# Designing a minibinder against a DUF2087 protein

The target is a DUF2087 domain-containing protein from Brachybacterium.

Target sequence: MTASRDLSAPLGRARMLFSLLAVPKLRAGLAARLAGDATSAPSGPHEDPRVHGPLSRIDWLDEHGEVDLERLQETADVLALMRSDQAILEVPRLDGIPVKTEESREMSGRIARIVFERVGRERTLTEGELNAAIAMFARDTALVRRDAVDAGVLTRTSDGGAYRLADPA

Starting binder: LREFFKSLSKKERKKYFKKFIKLFKKKAKEYSKKHGPISYSKFMNVIKLAKKYFEEDEDTAIFLLEWLFGFLFK

Backbone model:
């Protein structure tokens, strides 16, 4: 089944591929289909339903081994994009983050760094400006701001009214 | 953008702010066709926030236009 979202469909395609490769029978079935020899698949001349079902959901490979190169290239392009700060635009806004998890604190720091990379690493932002920029990525802007200060990514100015990167260099 | 708005009368600032909002809505839609519907929602949330600030904290509203510009025209 093809996902209806632009970035989520290519990412789901990549996730499905790795999930298939992780299971020996699915991996063997995929290899047979790519080779164009479905009759010699490890599950025998009639494919095991547990293998056939997942393989039939692949939207970039048909039952004859023909590959949709356009879809594979799209997926490769999306993965390359995921290495950029533009990828955070396509992640849903964070509606709730566990306050004390290390993952939550690391994400808050990443959001803060992205903000200052875009506005200028030497910039000082008022609390209002910083909250407004963070709101693009997270619902709980106060949490992100506090986490980023606690993590040492941001510092407050001495009057507490503005924020800057702790290490702008 | 900030310097442009500083050179305008109060009536002109409101006029051009509305023009930029209309332009940025159009650009946000074009961007989301290439990249996905989640980005459209994010851009529209920022646009809504800029409109809210324009009457009370014009500097923050202009900051948000500059912020959007960095995404939509690069």
């Amino acid at each position: 089944m093809t996902a209806s979202r632009d970035l989520s469909a290519p990412l789901g395609r990549a996730r499905m591929l790795f999930s298939l490769l992780a299971v020996p029978k699915l991996r063997a079935g995929l290899a047979a289909r790519l080779a164009g020899d479905a009759t010699s698949a490890p599950s025998g001349p009639h494919e095991d339903p547990r293998v056939h079902g997942p393989l039939s959901r692949i939207d970039w490979l048909d039952e004859h081994g023909e590959v949709d190169l356009e879809r594979l290239q799209e997926t490769a392009d999306v993965l390359a994009l995921m290495r950029s700060d533009q990828a955070i635009l396509e992640v849903p806004r964070l509606d709730g983050i566990p306050v004390k998890t290390e993952e939550s604190r690391e994400m808050s720091g990443r959001i803060a760094r992205i903000v200052f990379e875009r506005v200028g690493r030497e910039r000082t932002l008022t609390e209002g400006e910083l909250n407004a920029a963070i709101a693009m990525f997270a619902r709980d802007t106060a949490l992100v701001r506090r986490d980023a200060v606690d993590a040492g990514v941001l510092t407050r100015t001495s009057d507490g009214g503005a924020y800057r990167l702790a290490d702008p260099a | 953008l900030r310097e442009f708005f500083k050179s305008l009368s109060k009536k002109e600032r409101k006029k051009y702010f509305k023009k930029f909002i209309k332009l940025f809505k159009k650009k946000a839609k074009e961007y989301s066709k290439k990249h996905g519907p989640i980005s459209y929602s994010k851009f529209m949330n920022v646009i809504k926030l800029a409109k809210k600030y324009f009457e009370e904290d014009e500097d923050t509203a202009i900051f948000l236009l500059e912020w959007l510009f960095g995404f939509l025209f690069k």

All structures and outcomes here are computed rather than measured, so real binding may differ.

## 1. Ile38→Trp and Lys42→Ile

In binder helix 3, Ile38 rests against the target's Glu90 and Pro92, while Lys42 hydrogen-bonds to the target backbone at Ile88, Leu89 and Val91. The changes seem to hurt predicted binding, so the starting design remains the running best. No reliable bound arrangement emerges. Isoleucine's side chain cannot donate hydrogen bonds, though the bulky tryptophan may also contribute.

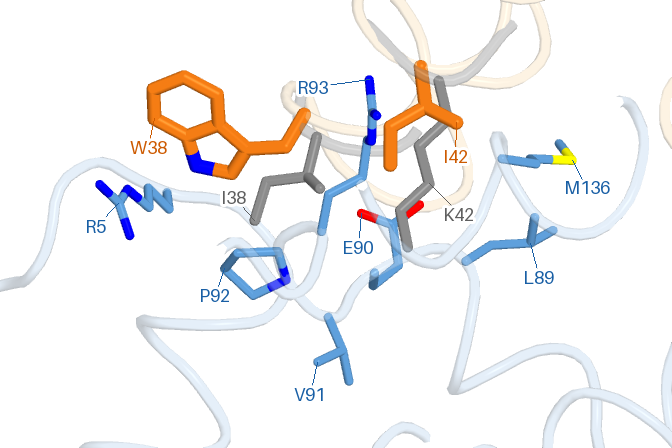
Lys42→Ile and Ile38→Trp overlaid on the earlier pose, with old side chains gray, new ones orange, and target residues, including Leu89, Glu90 and Pro92, blue. Throughout, dashed lines are the polar contacts of just the one model drawn; the discussion ignores those that don't recur across predictions.

## 2. His35→Val and Trp67→Lys

His35, in binder helix 2, grazes target Glu90. Trp67, in helix 4, covers a largely nonpolar target patch: Val115, Arg118, Val119, Ala133, Met136 and Phe137. Modelled binding shows a loss relative to the running best. The binder cannot be placed with confidence, plausibly because burying lysine's charge is costly.

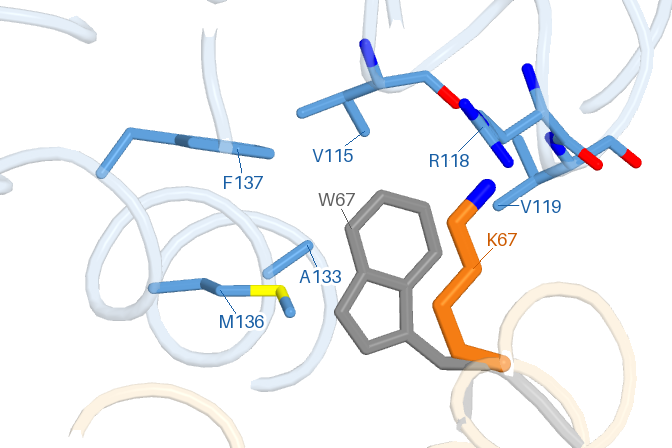
Trp67→Lys overlaid on the earlier pose, near target Val119, Met136 and Phe137.

## 3. Val46→Tyr and Phe63→His

The binder's Val46 (helix 3) touches target Met136, and its Phe63 (helix 4) sits among target Val119, Leu125, Glu129 and Ala133. This variant is predicted to underperform the running best. Its placement is uncertain: tyrosine may crowd the site, or histidine may be too polar to replace phenylalanine.

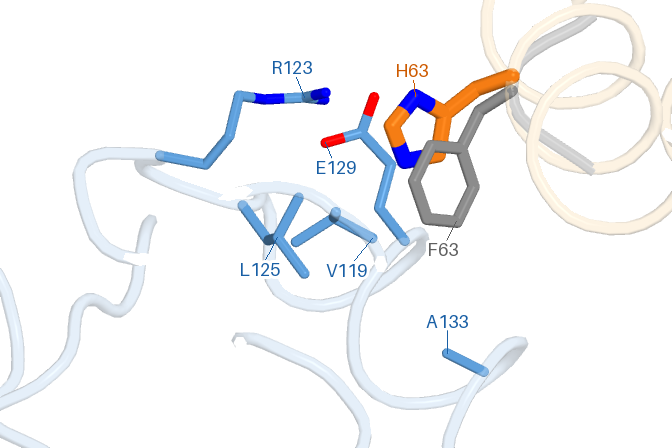
Phe63→His overlaid on the earlier pose, near target Val119, Leu125 and Ala133.

## 4. Thr60→Val and Phe63→Ala

In binder helix 4, Thr60 only brushes target Glu129, beside the patch Phe63 occupies. The pair is expected to weaken binding. No convincing complex forms. Valine is close to threonine in size, so losing the aromatic ring is the likelier cause, though neither change is tested alone.

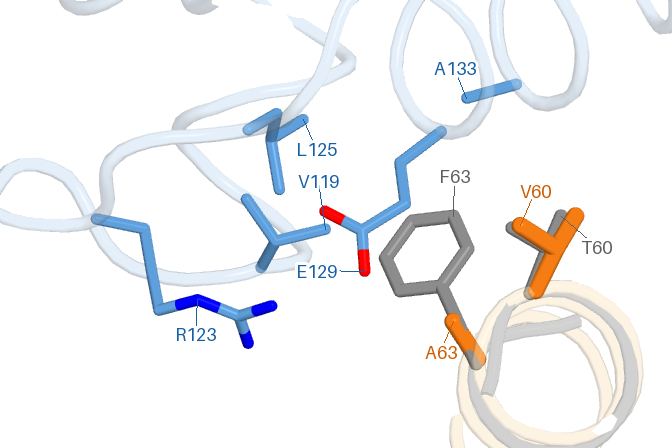
Phe63→Ala and Thr60→Val overlaid on the earlier pose, near target Leu125 and Glu129.

## 5. Phe63→Ala and Phe71→Gln

The same alanine now accompanies a change farther along helix 4, where Phe71 meets target Leu89, Arg118 and Met136. As I read the prediction, this is a loss for binding. The binder finds no dependable position, perhaps because too much nonpolar surface is gone.

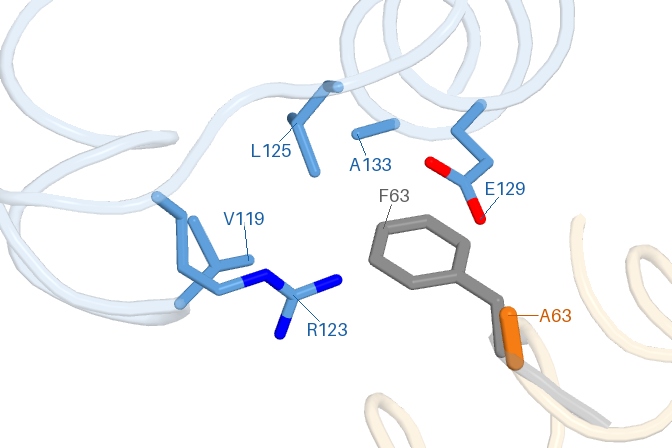
Phe63→Ala overlaid on the earlier pose, near target Val119 and Leu125.

## 6. Tyr31→Arg and Trp67→Asp

The binder's Tyr31 (helix 2) leans on target Leu89, and its Trp67 covers the patch around target Val119. These changes seem to hurt in the prediction. The docking is unresolved, possibly because both put charges against hydrophobic side chains.

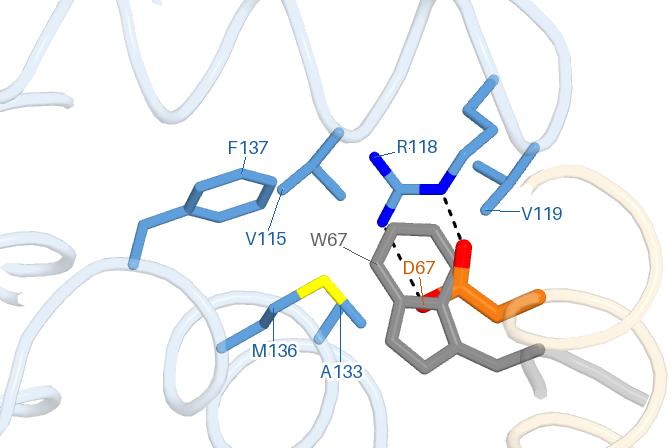
Trp67→Asp near target Arg118, Val119 and Met136.

## 7. Trp67→Leu and Phe71→Met

Both of these helix 4 aromatics contact target Arg118 and Met136. Computed binding shows a large gain over the running best, and both changes are carried forward.

Leu67 sits against target Val119 and Ala133, while Met71 reaches target Ile114, Arg118, Met136 and Phe137. Binder Lys74 gains a hydrogen bond to the backbone of target Arg118, although binder Leu49 leaves target Ala132. Smaller, more flexible hydrophobic side chains may fit this surface better than rigid rings.

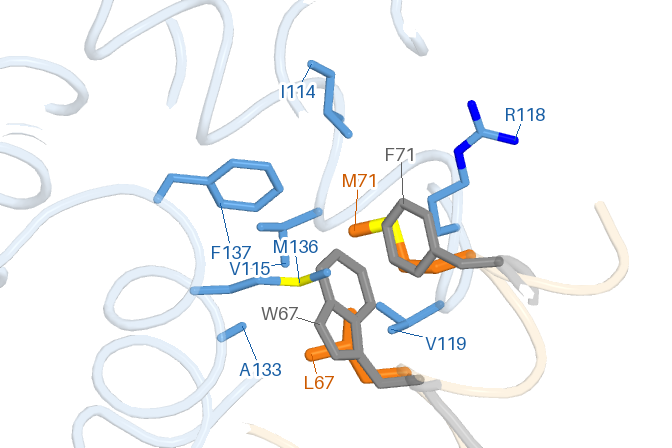
Trp67→Leu and Phe71→Met near target Arg118, Val119, Met136 and Phe137.

## 8. Tyr31→Gln and Lys42→Leu

Binder Tyr31 now only skims target Gln86 and Leu89, while Lys42 keeps its hydrogen bonds to the target backbone. This variant is predicted to fall far below the running best. It has no trustworthy pose. As in variant 1, removing the lysine's amino group is a plausible cause.

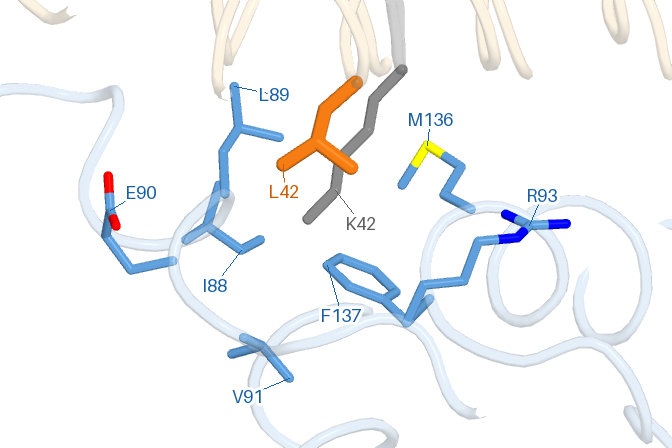
Lys42→Leu near target Ile88, Leu89 and Val91.

## 9. His35→Ser and Pro37→Arg

Binder His35 lightly contacts target Gln86 and Glu90; Pro37, in helix 3, grazes target Ala3, Ser4 and Glu90. The changes are expected to weaken binding sharply. Ser35 hydrogen-bonds to target Glu90, and Arg37 brushes target Leu7. These contacts do not explain the loss.

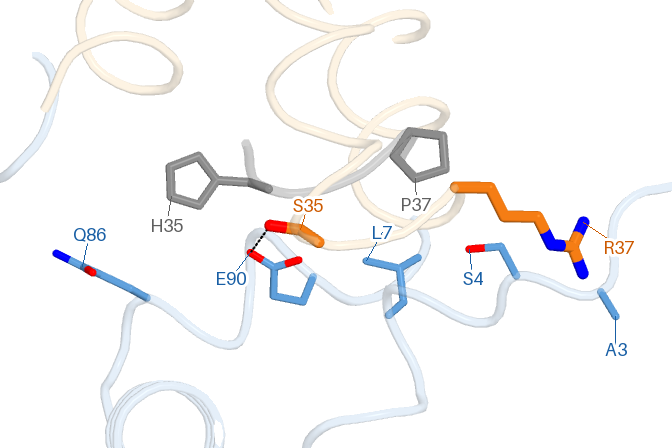
His35→Ser and Pro37→Arg near target Leu7, Gln86 and Glu90.

## 10. His35→Tyr and Val46→Arg

Binder His35 lies at the interface's edge near target Glu90, and Val46 rests on target Met136. I read this as a large loss for predicted binding.

Tyr35 hardly reaches target Glu90, while Arg46 hydrogen-bonds to the target backbone at Val91 and Met136. The binder shifts, losing its Ile38 packing and the bond from its Ser39 to target Glu90. Accommodating arginine here may cost more than the new bonds return.

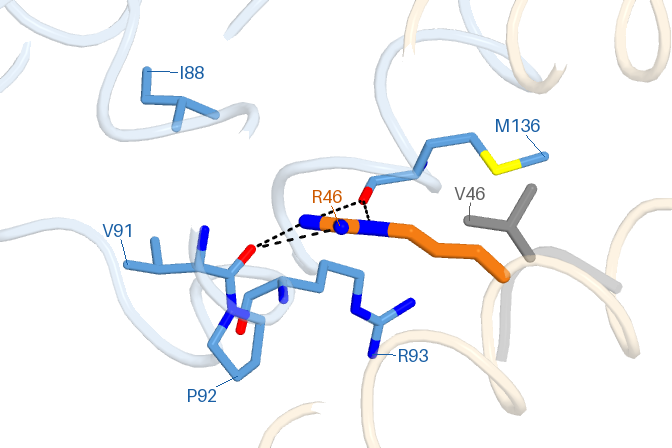
Val46→Arg near target Val91 and Met136, with the old binder overlaid on the new pose.

## 11. Met71→Asp and Lys74→Met

Binder Met71 contacts target Ile114, Arg118, Met136 and Phe137, and the terminal Lys74 hydrogen-bonds with that arginine. The changes seem to hurt modelled binding badly.

Asp71 forms a salt bridge with target Arg118, but Met74 makes no lasting contact. The binder moves, and its Ser39 and Lys42 lose hydrogen bonds. The salt bridge apparently cannot repay the lost packing and bonds.

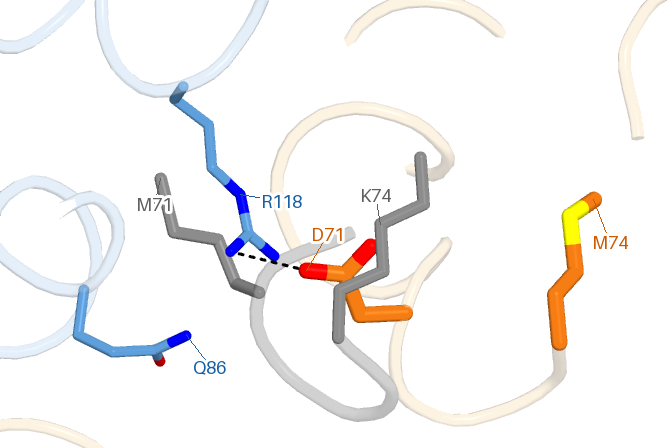
Met71→Asp and Lys74→Met with target Gln86 and Arg118, the old binder overlaid on the new pose.

## 12. Ser39→Arg and Lys42→Glu

In binder helix 3, Ser39 hydrogen-bonds to target Glu90, and Lys42 to the neighbouring target backbone. Predicted binding shows a large loss relative to the running best. No clear complex results. Glutamate cannot donate hydrogen bonds to backbone carbonyls, and arginine may be too large for serine's place.

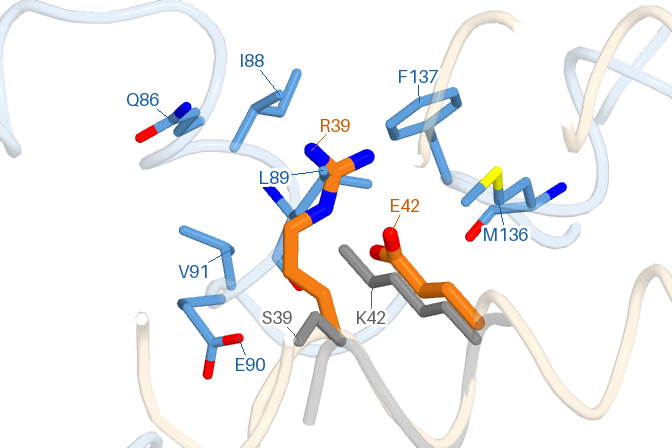
Lys42→Glu and Ser39→Arg overlaid on the earlier pose, near target Leu89 and Glu90.

## 13. His35→Tyr and Thr60→Ile

Binder His35 only grazes target Gln86 and Glu90, and Thr60 has no consistent target contact. This variant is predicted to outbind the running best, and both changes are kept.

Tyr35 now lies against target Leu81, and Ile60 against target Gly128. Larger side chains probably extend the packing at both edges of the interface, though the credit cannot be divided.

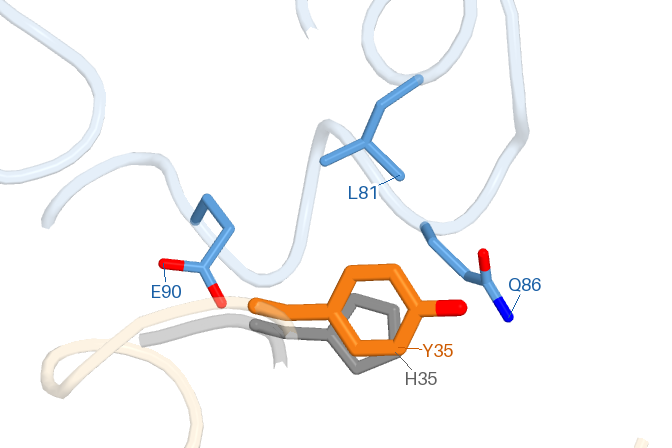
His35→Tyr near target Leu81, Gln86 and Glu90.

## 14. Phe43→Trp and Val46→Arg

Both residues project from binder helix 3 onto target Met136. The pair is expected to improve binding, and is carried forward.

Trp43 contacts target Leu89 and hydrogen-bonds to Glu90, which phenylalanine's ring cannot do. Arg46 bonds to the target backbone at Leu89 and Met136. The binder's Tyr35, Leu49 and Tyr53 gain packing, while its Tyr31, Ile38 and Lys42 lose some. Tyr35 and Arg46 fare badly together in variant 10, so their value seems to depend on Trp43, Ile60 or both.

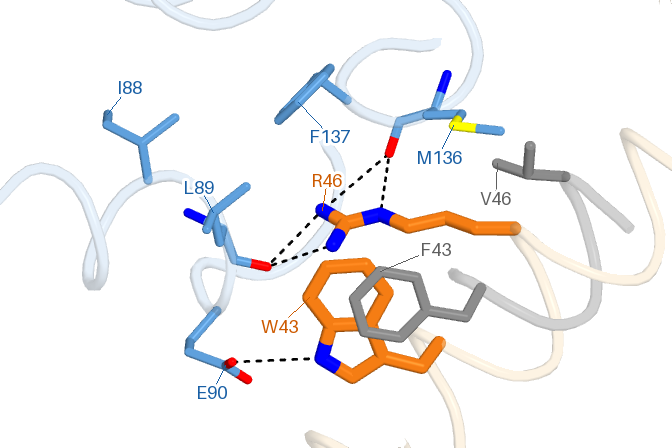
Val46→Arg and Phe43→Trp near target Leu89, Glu90 and Met136.

## 15. Tyr35→Pro and Leu68→Arg

Binder Tyr35 rests on target Leu81 and Glu90, and Leu68 (helix 4) on target Met136. To my eye, the prediction is a heavy loss for binding. The binder's position becomes uncertain. Proline may distort helix 2, while arginine brings charge to a hydrophobic contact.

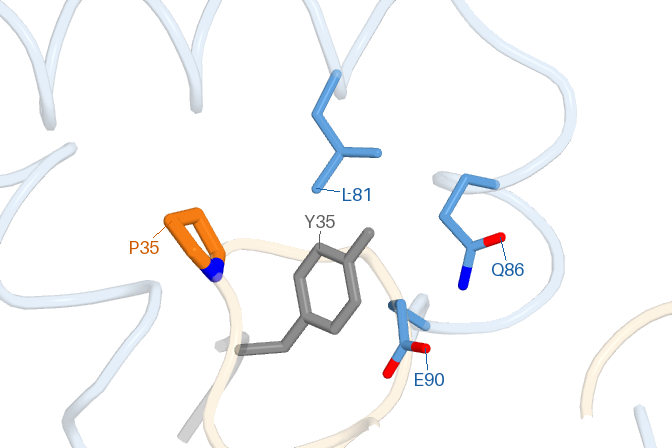
Tyr35→Pro overlaid on the earlier pose, near target Leu81 and Glu90.

## 16. Lys42→Tyr and Leu64→Val

Binder Lys42 now bonds to the target backbone at Leu89 and Glu90; Leu64 (helix 4) touches target Ala132 and Met136. These changes seem to hurt computed binding greatly.

Tyr42 bonds instead to the backbone of target Ala3, and Val64 retains only the Met136 contact. The binder shifts, breaking its Ser39 bond to target Glu90 and its Leu67 packing on target Val119. Losing the lysine's anchoring may be responsible, though the shorter valine could contribute.

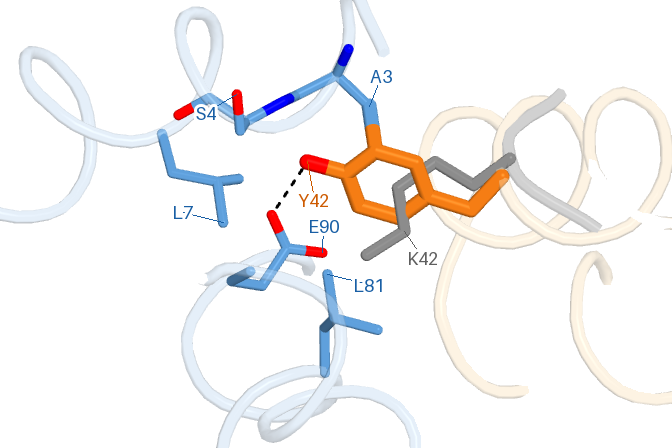
Lys42→Tyr near target Ala3 and Glu90, with the old binder overlaid on the new pose.

## What this target wants from a binder

The overall best is variant 14, predicted to bind far better than the start. It carries His35→Tyr, Phe43→Trp, Val46→Arg, Thr60→Ile, Trp67→Leu and Phe71→Met.

Final binder: LREFFKSLSKKERKKYFKKFIKLFKKKAKEYSKKYGPISYSKWMNRIKLAKKYFEEDEDIAIFLLELLFGMLFK

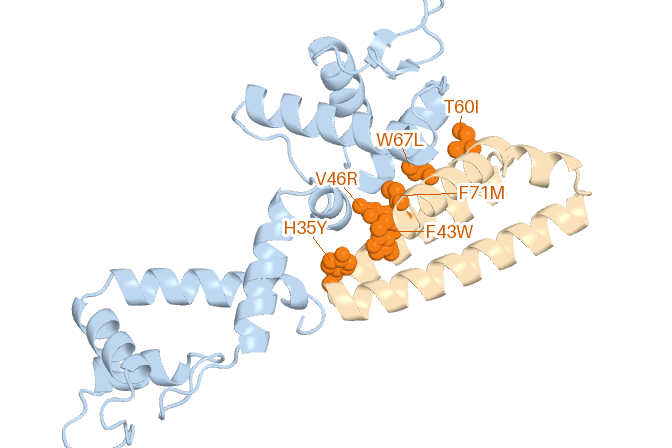
The final complex, with the target pale blue, the binder pale orange, and side chains that differ from the start as orange spheres.

The predictions favor a hydrophobic face on binder helix 4, where Phe63, Leu64, Leu67, Leu68 and Met71 cover the target around Val119, Ala133, Met136 and Phe137. They support keeping phenylalanine at 63, but prefer leucine and methionine together over the original aromatics at 67 and 71.

On binder helix 3, they favor hydrogen-bond donors: Ser39 and Trp43 for target Glu90, and Lys42 and Arg46 for the target backbone around Leu89. That arginine is favored only in the design that also has Trp43 and Ile60. The binder's Tyr35 and Ile60 add packing at the edges.

The predictions argue against replacing binder Lys42, shrinking Phe63, or placing charges at 67, 68 or 71, although each lesson rests on paired changes. They also caution against gaining a hydrogen bond or salt bridge at the price of shifting the binder off its established contacts.